Side-chain replacements in an antibody Fv directed at a polyketide cyclase

A tryptophan on a helix of the target, a polyketide cyclase from Actinomycetes, marked the site examined here. Aliphatic side chains surrounded it, and beyond them lay proline-containing loops and strands bearing arginines. All structures and changes in binding were computed from modelled interfaces, and none was measured.

Target sequence: MPILSSHSARTRHPEESVFARWADPNSWPAWDPDVREVTFTGDVRLGAAGRLRPSSGPAAAFTITELVEDRRFTNVSRMPGAALTFDHRVEPADDGSTLSVEIRIDGPLAPLWKLAIGRGFANAARTNIDGLLADLEAA

Starting Fv: VH: QITLKESGPTLVKPTQTLTLTCTFSGFSLDTLFVMDSWIRQPPGKALEWLASIIQDKVKVYNPSLKSRLTVTKDTSKNQVVLTMTNMDPVDTATYYCARTEGGLTSYWGQGTLVTVSS VL: DIQMTQSPSSLSTSVGDRVTITCRASQDVKTNLAWYQQKPGKAPKLLIYDASILQSGVASRFSGSGSGTDFTFTISSLQPEDVATYFCQQYRNYHPTFGQGTKLEIK

The two are predicted to dock like this:
């Protein structure tokens, strides 16, 4: 199960504030520098779908595949012979919360896709967390 | 809708090099994560995969034909090109290009028959 | 390479009949198997992927089942427009391979 990017951090902000940012796809362009645009309509729920446009390149569809309030948000984008998973987790900690993001690619063609696109995702988990935390500080 | 069209010679002599071009036209789906492939079908026989190019970068070839094949992609022209050297009458087939985007959606060209004969 | 063995090679039957075509892989392909329809002079059209999932816009009379090495494609009630050749394809590895096809005709 190849991992393309993984990052963890601590914050003084509560887990519900962290989760609320991940669970609002239309907010992503405002704080994740890797995301230029999101199209998402309706309620955030299991199976809901949207499209995102990265800071460079064409758009990708995604589907919400895991959703545990104030704890976990997972979205998946599919490609020929593989799936790209963005797994976001947060847990309460002593004076705030601990959060992590893991980006992985799975499927029979995942090794070829990792070779083709893996470098472009190498810092994506850290970029997501850093952007989210900067946004929380500014609020 | 993306449409695909194969172009190139329909008659090739033995030992010559075949060059086929797949041209994409119509509305772009504006979709990340694409794989473009060449597949051939000899008359009355099974489809045979020749080569693929993944995300404009990673090329994969049928091992039995790898020494004879080159695939390239020019995104500015919306073209994928197959070159096959040392053609033989057994290579007579309909040649298709295909694109897979996102999940398992596939778009196929209508195919072009290439006859290898003196 | 993973060989795909398809049977029967041809089939002649009547409108309204149930049609069954089988495909066997030489190695475990799990559910990474697709079924295509190809009409004369035209490119293949994807009908079923992941062994059993119907492609959008494809009629519900088409279905697929199986996993591992043995797969079945079914037309529940043959229609005149279903005259075609049907192929399986495995996509378990870097070298996709196809069945030889089943030519389906109406008596």
């Amino acid at each position: 199960m190849p991992i393309l990017s993984s990052h963890s951090a601590r914050t003084r902000h509560p887990e519900e504030s962290v989760f609320a940012r991940w669970a609002d796809p239309n907010s992503w362009p405002a704080w994740d520098p890797d995301v230029r645009e999101v199209t998402f309509t309706g309620d955030v729920r299991l199976g809901a779908a949207g499209r995102l446009r990265p800071s460079s390149g064409p758009a990708a569809a995604f589907t919400i595949t895991e959703l545990v309030e104030d704890r976990r948000f997972t979205n998946v984008s599919r490609m020929p012979g593989a799936a790209l998973t963005f797994d976001h987790r947060v847990e309460p900690a002593d004076d705030g919360s601990t959060l992590s993001v893991e980006i992985r690619i799975d499927g029979p063609l995942a090794p070829l896709w990792k070779l083709a696109i893996g470098r472009g995702f190498a810092n994506a988990a850290r970029t997501n967390i850093d952007g989210l935390l900067a946004d929380l500080e500014a609020a | 809708q993306i449409t695909l069209k194969e172009s190139g010679p329909t008659l090739v002599k033995p030992t010559q090099t075949l060059t086929l071009t797949c041209t994409f036209s119509g509305f772009s789906l504006d979709t990340l994560f694409v794989m473009d492939s060449w597949i051939r079908q000899p008359p009355g026989k099974a489809l045979e995969w020749l080569a693929s190019i993944i995300q404009d970068k990673v090329k994969v070839y049928n091992p039995s034909l790898k020494s004879r094949l080159t695939v390239t992609k020019d995104t500015s022209k919306n073209q994928v090109v197959l070159t096959m050297t040392n053609m033989d009458p057994v290579d007579t087939a309909t040649y298709y290009c295909a694109r897979t985007e996102g999940g398992l959606t596939s778009y196929w060209g209508q195919g072009t028959l290439v006859t290898v004969s003196s | 390479d993973i060989q795909m063995t398809q049977s029967p090679s041809s089939l002649s039957t009547s409108v309204g009949d149930r049609v069954t075509i089988t495909c066997r892989a030489s190695q475990d392909v799990k559910t990474n198997l697709a079924w295509y329809q190809q009409k004369p002079g035209k490119a293949p059209k994807l009908l079923i992927y992941d062994a059993s999932i119907l492609q959008s816009g494809v009629a519900s009379r088409f279905s697929g089942s199986g996993s591992g090495t043995d797969f079945t494609f079914t037309i529940s009630s043959l229609q005149p427009e279903d005259v075609a050749t049907y192929f399986c394809q495995q996509y378990r590895n870097y070298h996709p391979t196809f069945g030889q096809g089943t030519k389906l005709e109406i008596k």

Residues are numbered sequentially along each chain, with H: and L: marking the binder's heavy and light chains and target residues left unprefixed. At the start, CDR-H2 lay along the helix from Leu112 to Ile117, CDR-H1 reached from Trp113 to Arg53, CDR-H3 met Met79 and Pro80, and CDR-L3 covered Leu109 and Leu112. Each variant was compared with the working design, the best obtained up to that point.

With L:Asn32Arg, binding was expected to stay level with that of the starting Fv, which remained the working design. The CDR-L1 asparagine had only grazed Pro108, whereas the longer arginine rested against it, and H:Met35 also reached Leu109. These added contacts brought no evident benefit.

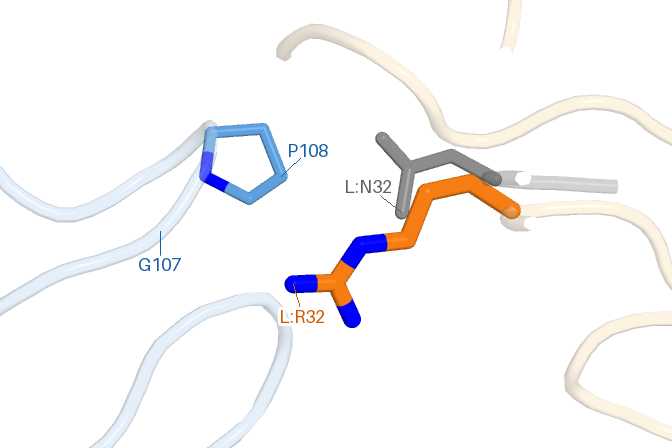
The L:Asn32Arg replacement, with the old side chain in gray, the new one in orange, and target residues Gly107 and Pro108 in blue. Only one of the repeated predictions is pictured each time, with dashes for its possible hydrogen bonds; the description keeps to bonds found in a majority of the models.

For H:Phe33Ile, the prediction was a large fall in binding. The CDR-H1 phenylalanine had sat among Met79, Leu84, Trp113 and Ile117. Isoleucine kept Met79 and Trp113 and added Pro58, but lost Leu84 and Ile117, and H:Gln55 also parted from Ile117. A shorter, branched side chain probably could not fill this hydrophobic space as the ring had.

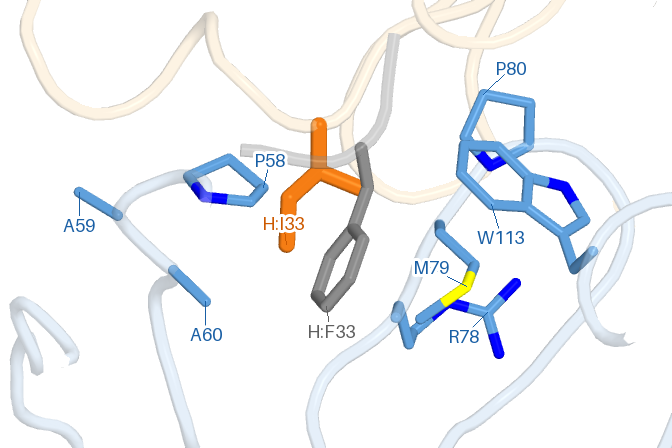
H:Phe33Ile among target residues including Pro58, Met79 and Trp113.

When H:Gln55Ser was tried, modelled binding held steady, and the working design was unchanged. The CDR-H2 glutamine had leaned on Trp113 and Ile117, while serine made no lasting contact. Either those contacts were dispensable in this setting, or a new one between H:Met35 and Leu109 offset their loss.

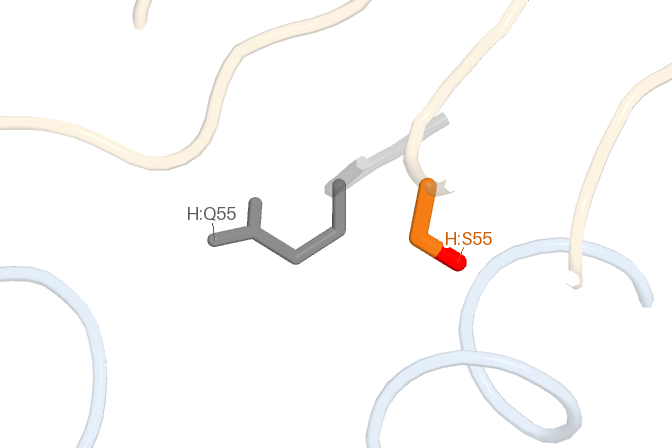
H:Gln55Ser, with the earlier binder superposed on the new pose and no target residue near enough to draw.

The H:Thr100Ala form was predicted to hold the target about as tightly as the working design and was not retained. Alanine preserved this CDR-H3 position's contact with Pro80, but the binder shifted. H:Leu32 lost Pro58 and its backbone hydrogen bond to Ala59, H:Phe33 exchanged Ile117 for Pro58 and Pro80, and H:Met35 met Leu112. The gains and losses apparently cancelled.

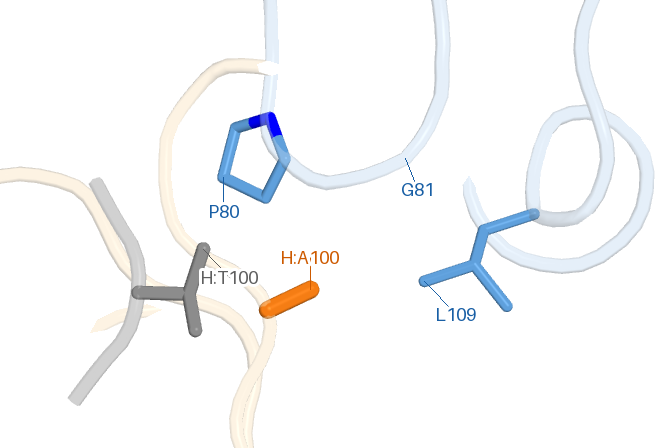
H:Thr100Ala beside target residues Pro80, Gly81 and Leu109.

The L:Tyr94Thr variant showed better predicted binding and became the working design. Both side chains at this CDR-L3 position lay against Leu109 and Leu112, so the contacts alone did not explain the gain. The compact threonine may have met the two leucines with less crowding than the aromatic ring.

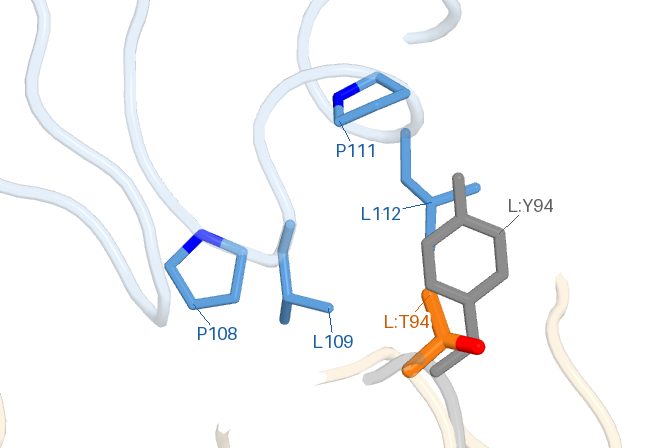
L:Tyr94Thr with target residues Pro108, Leu109, Pro111 and Leu112.

Once H:Gly103Gln was introduced, binding was expected to match that of the new working design, and glycine was kept. This CDR-H3 residue had only brushed Arg78, Met79 and Pro80, whereas glutamine lay along Arg78 and hydrogen-bonded to it. The cost of ordering and desolvating two flexible side chains may have consumed the benefit.

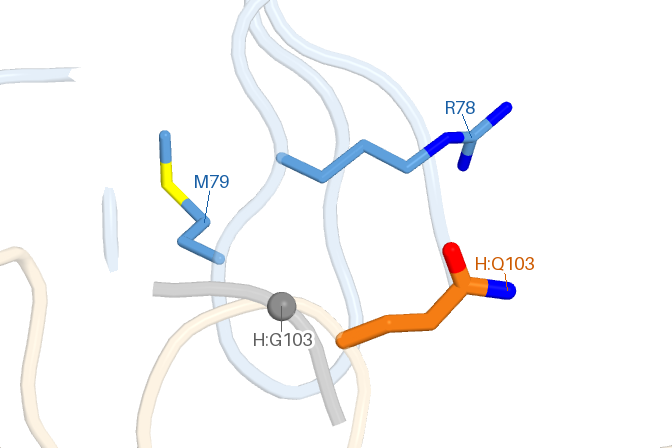
H:Gly103Gln next to target residues Arg78 and Met79.

The prediction for L:Arg92Leu was reduced binding. The CDR-L3 arginine had made only glancing contact with Pro108, and leucine made none that persisted. So small a difference hardly accounted for the result, although the charge might have mattered at longer range or within the Fv.

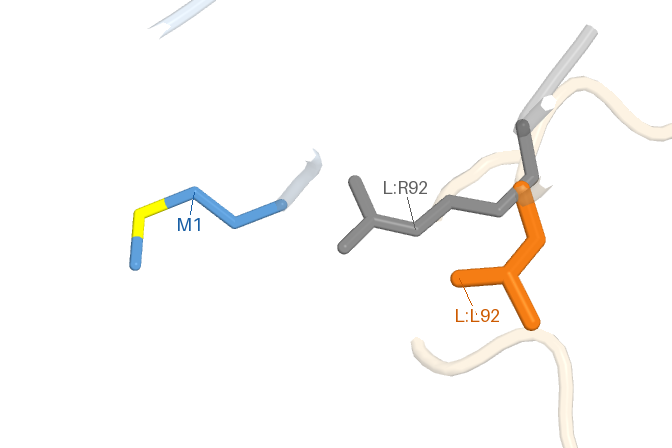
L:Arg92Leu near target residue Met1, with the earlier binder superposed on the new pose.

On testing H:Val58Asp, computed binding dropped steeply. The CDR-H2 valine had nestled against Leu112, Leu115 and Ala116, but aspartate merely skimmed Ala116. A backbone hydrogen bond that H:Thr31 made to Ala59 in the working design also disappeared. This nonpolar helical face presumably offered a carboxylate nothing in exchange for the water it would have to shed.

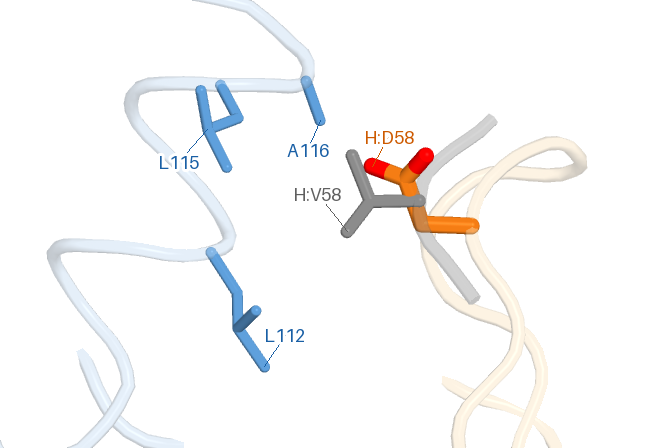
H:Val58Asp facing target residues Leu112, Leu115 and Ala116.

The H:Ile54Phe form was predicted to grip the target far less tightly. Isoleucine in CDR-H2 had contacted Leu112 and Trp113, and phenylalanine kept both while adding Leu109, yet the bond between H:Thr31 and Ala59 was lost. The ring was probably too bulky for a space already well filled, with effects that extended to CDR-H1.

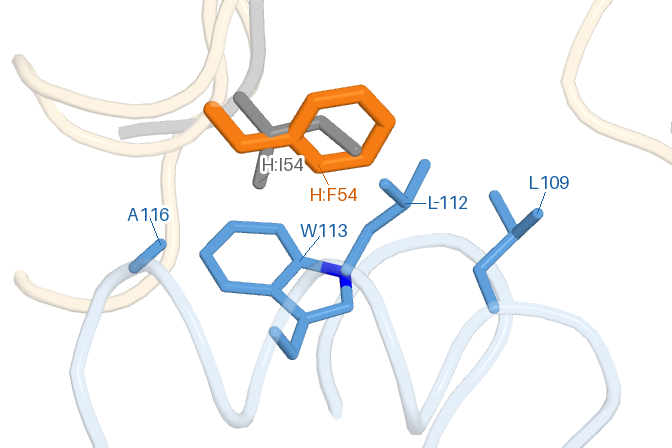
H:Ile54Phe with target residues Leu109, Leu112, Trp113 and Ala116.

The H:Gln55Gly variant showed poorer modelled binding. Contact with Trp113 and Ile117 vanished and the binder moved, separating H:Ile54 from Leu112 and H:Val58 from Leu115 and breaking the H:Thr31 bond to Ala59. Serine had given up the same direct contacts without penalty, albeit in the starting Fv, so the likelier cause was that glycine loosened CDR-H2.

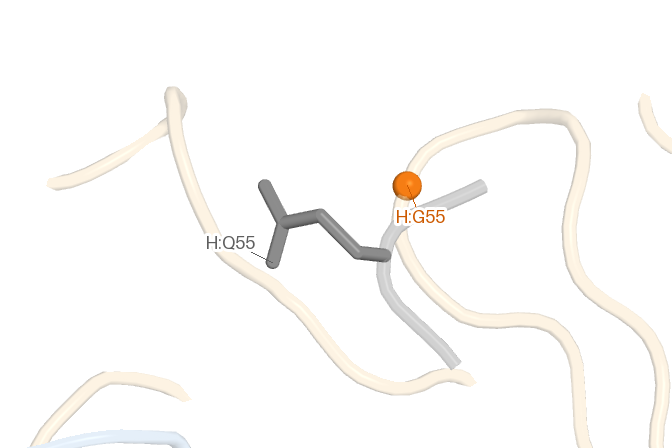
H:Gln55Gly, with the earlier binder overlaid on the new pose and no target residue within drawing range.

According to the model, H:Gln55Val weakened the interface. Valine retained the glutamine's contact with Trp113 but not that with Ile117. Given the tolerance of serine, lost contact seemed an insufficient explanation, and a nonpolar side chain branched close to the backbone may instead have suited this loop poorly.

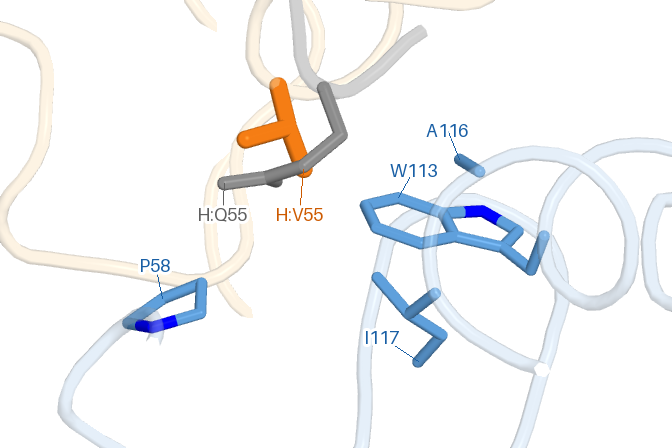
H:Gln55Val with target residues Pro58, Trp113, Ala116 and Ile117.

With H:Phe33Tyr, binding was expected to decrease. In the working design, phenylalanine touched Pro58, Met79, Trp113 and Ile117. Tyrosine hydrogen-bonded to the Pro58 backbone and added Ala60 and Pro80, but left Ile117. The binder shifted, bringing H:Met35 and H:Trp49 onto the helix while H:Ile54 lost Leu112, H:Gln55 lost Trp113 and H:Thr31 lost its bond to Ala59. Accommodating the hydroxyl apparently cost more than the new contacts returned.

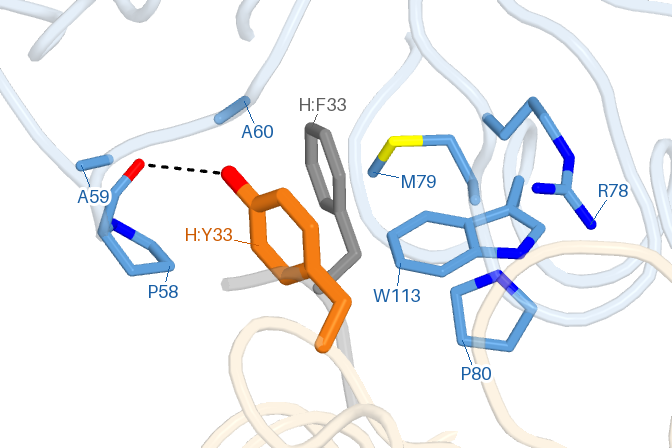
H:Phe33Tyr among target residues including Pro58, Ala60, Met79, Pro80 and Trp113.

For H:Asp56Ile, the computed outcome was weaker binding. Neither residue at this CDR-H2 position made sustained contact with the target, so the interface gave no direct explanation. Aspartate often stabilizes tight turns that accept isoleucine poorly, and it may have done so here.

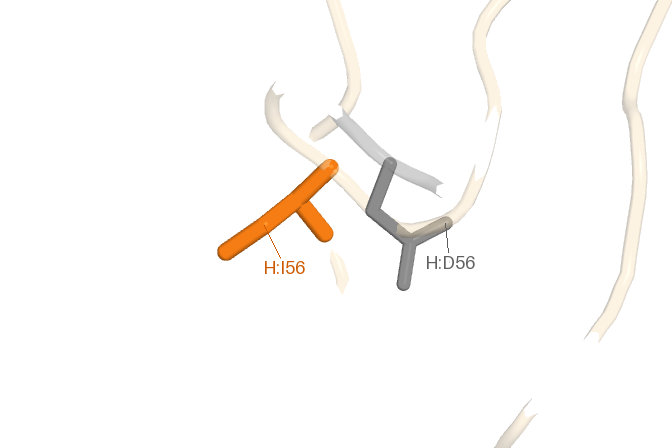
H:Asp56Ile, with the earlier binder superposed on the new pose and no target residue close enough to show.

When H:Gly102Glu was tried, modelled binding rose, and the replacement joined L:Tyr94Thr in the working design. The CDR-H3 glycine had formed a backbone hydrogen bond with Met79, which gave way to a salt bridge between glutamate and Arg51. Pairing with this previously unengaged charge probably outweighed the lost bond.

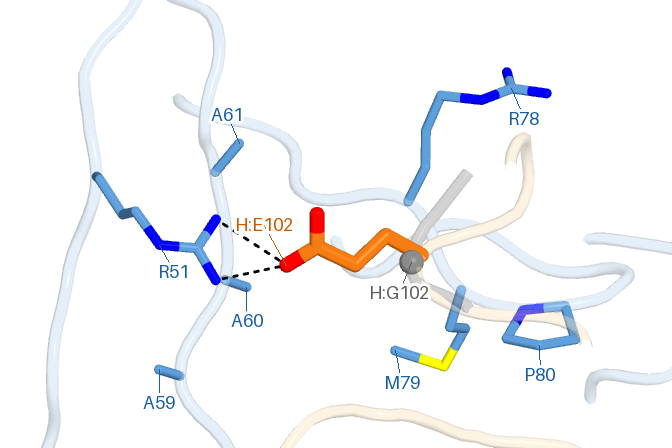
H:Gly102Glu with target residues including Arg51, Ala61, Arg78 and Met79.

The H:Thr31Val form was predicted to hold the target less tightly. Threonine in CDR-H1 had rested on Pro58 and bonded through its backbone to Ala59, whereas valine scarcely reached either. H:Asp30 and H:Leu32 formed hydrogen bonds to Ala59 instead, and contact with Pro58 passed from H:Phe33 to H:Leu32. Because valine is similar in shape, the threonine hydroxyl may have helped align the loop.

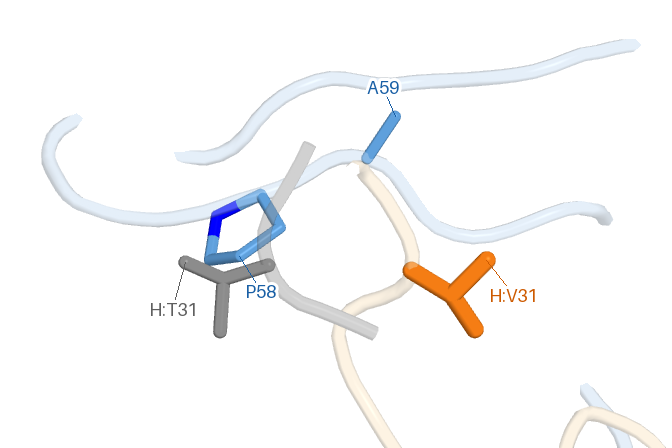
H:Thr31Val beside target residues Pro58 and Ala59, with the earlier binder overlaid on the new pose.

The H:Asp56Ile variant, remade in the design carrying H:Glu102, showed much poorer predicted binding. Again neither side chain engaged the target steadily, but now H:Thr31 lost both Pro58 and its bond to Ala59, and H:Asp30 drew away from Ala59. This was consistent with an indirect role for the aspartate in supporting the binding loops.

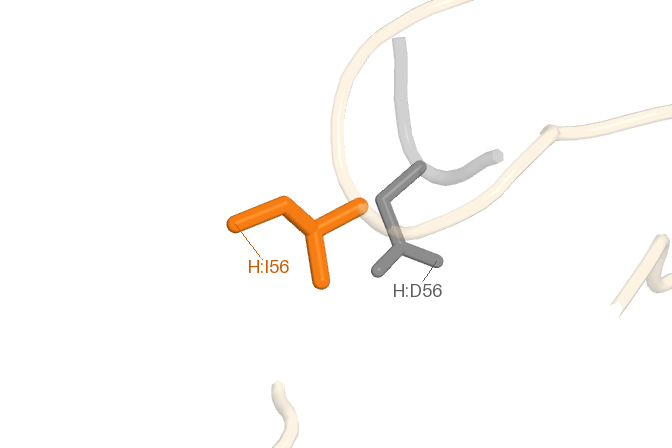
H:Asp56Ile in the H:Glu102 background, with the earlier binder superposed on the new pose and no target residue near enough to draw.

The best design overall combined L:Tyr94Thr+H:Gly102Glu. It was predicted to bind far better than the starting Fv, and its interface was modelled with confidence.

Final Fv: VH: QITLKESGPTLVKPTQTLTLTCTFSGFSLDTLFVMDSWIRQPPGKALEWLASIIQDKVKVYNPSLKSRLTVTKDTSKNQVVLTMTNMDPVDTATYYCARTEEGLTSYWGQGTLVTVSS VL: DIQMTQSPSSLSTSVGDRVTITCRASQDVKTNLAWYQQKPGKAPKLLIYDASILQSGVASRFSGSGSGTDFTFTISSLQPEDVATYFCQQYRNTHPTFGQGTKLEIK

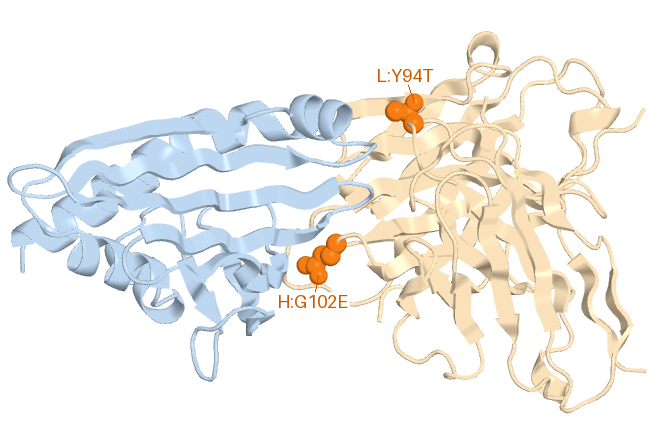
The final complex, with the target in pale blue, the binder in pale orange and the side chains that differ from the start as orange spheres.

Taken together, the predictions favored closely fitted nonpolar side chains around Trp113: phenylalanine at H:33 spanning Met79, Trp113 and Ile117, isoleucine at H:54 against Leu112 and Trp113, and valine at H:58 against Leu112, Leu115 and Ala116. At L:94, a compact threonine was preferred over tyrosine for covering Leu109 and Leu112. Around this core, acidic residues met the target's arginines, with H:Glu102 paired to Arg51, H:Asp30 to Arg53 and L:Asp50 to Arg78, although only the first pairing was probed by a replacement.

The predictions also favored keeping residues that may shape the loops, namely threonine at H:31, aspartate at H:56, arginine at L:92 and a polar residue such as glutamine or serine at H:55. Extra contacts with Pro108 or Arg78 earned nothing appreciable. The changes to avoid were an acid facing the nonpolar helix, an aromatic ring at H:54, a smaller or hydroxylated side chain at H:33, glycine or valine at H:55, and aliphatic replacements at H:31, H:56 or L:92.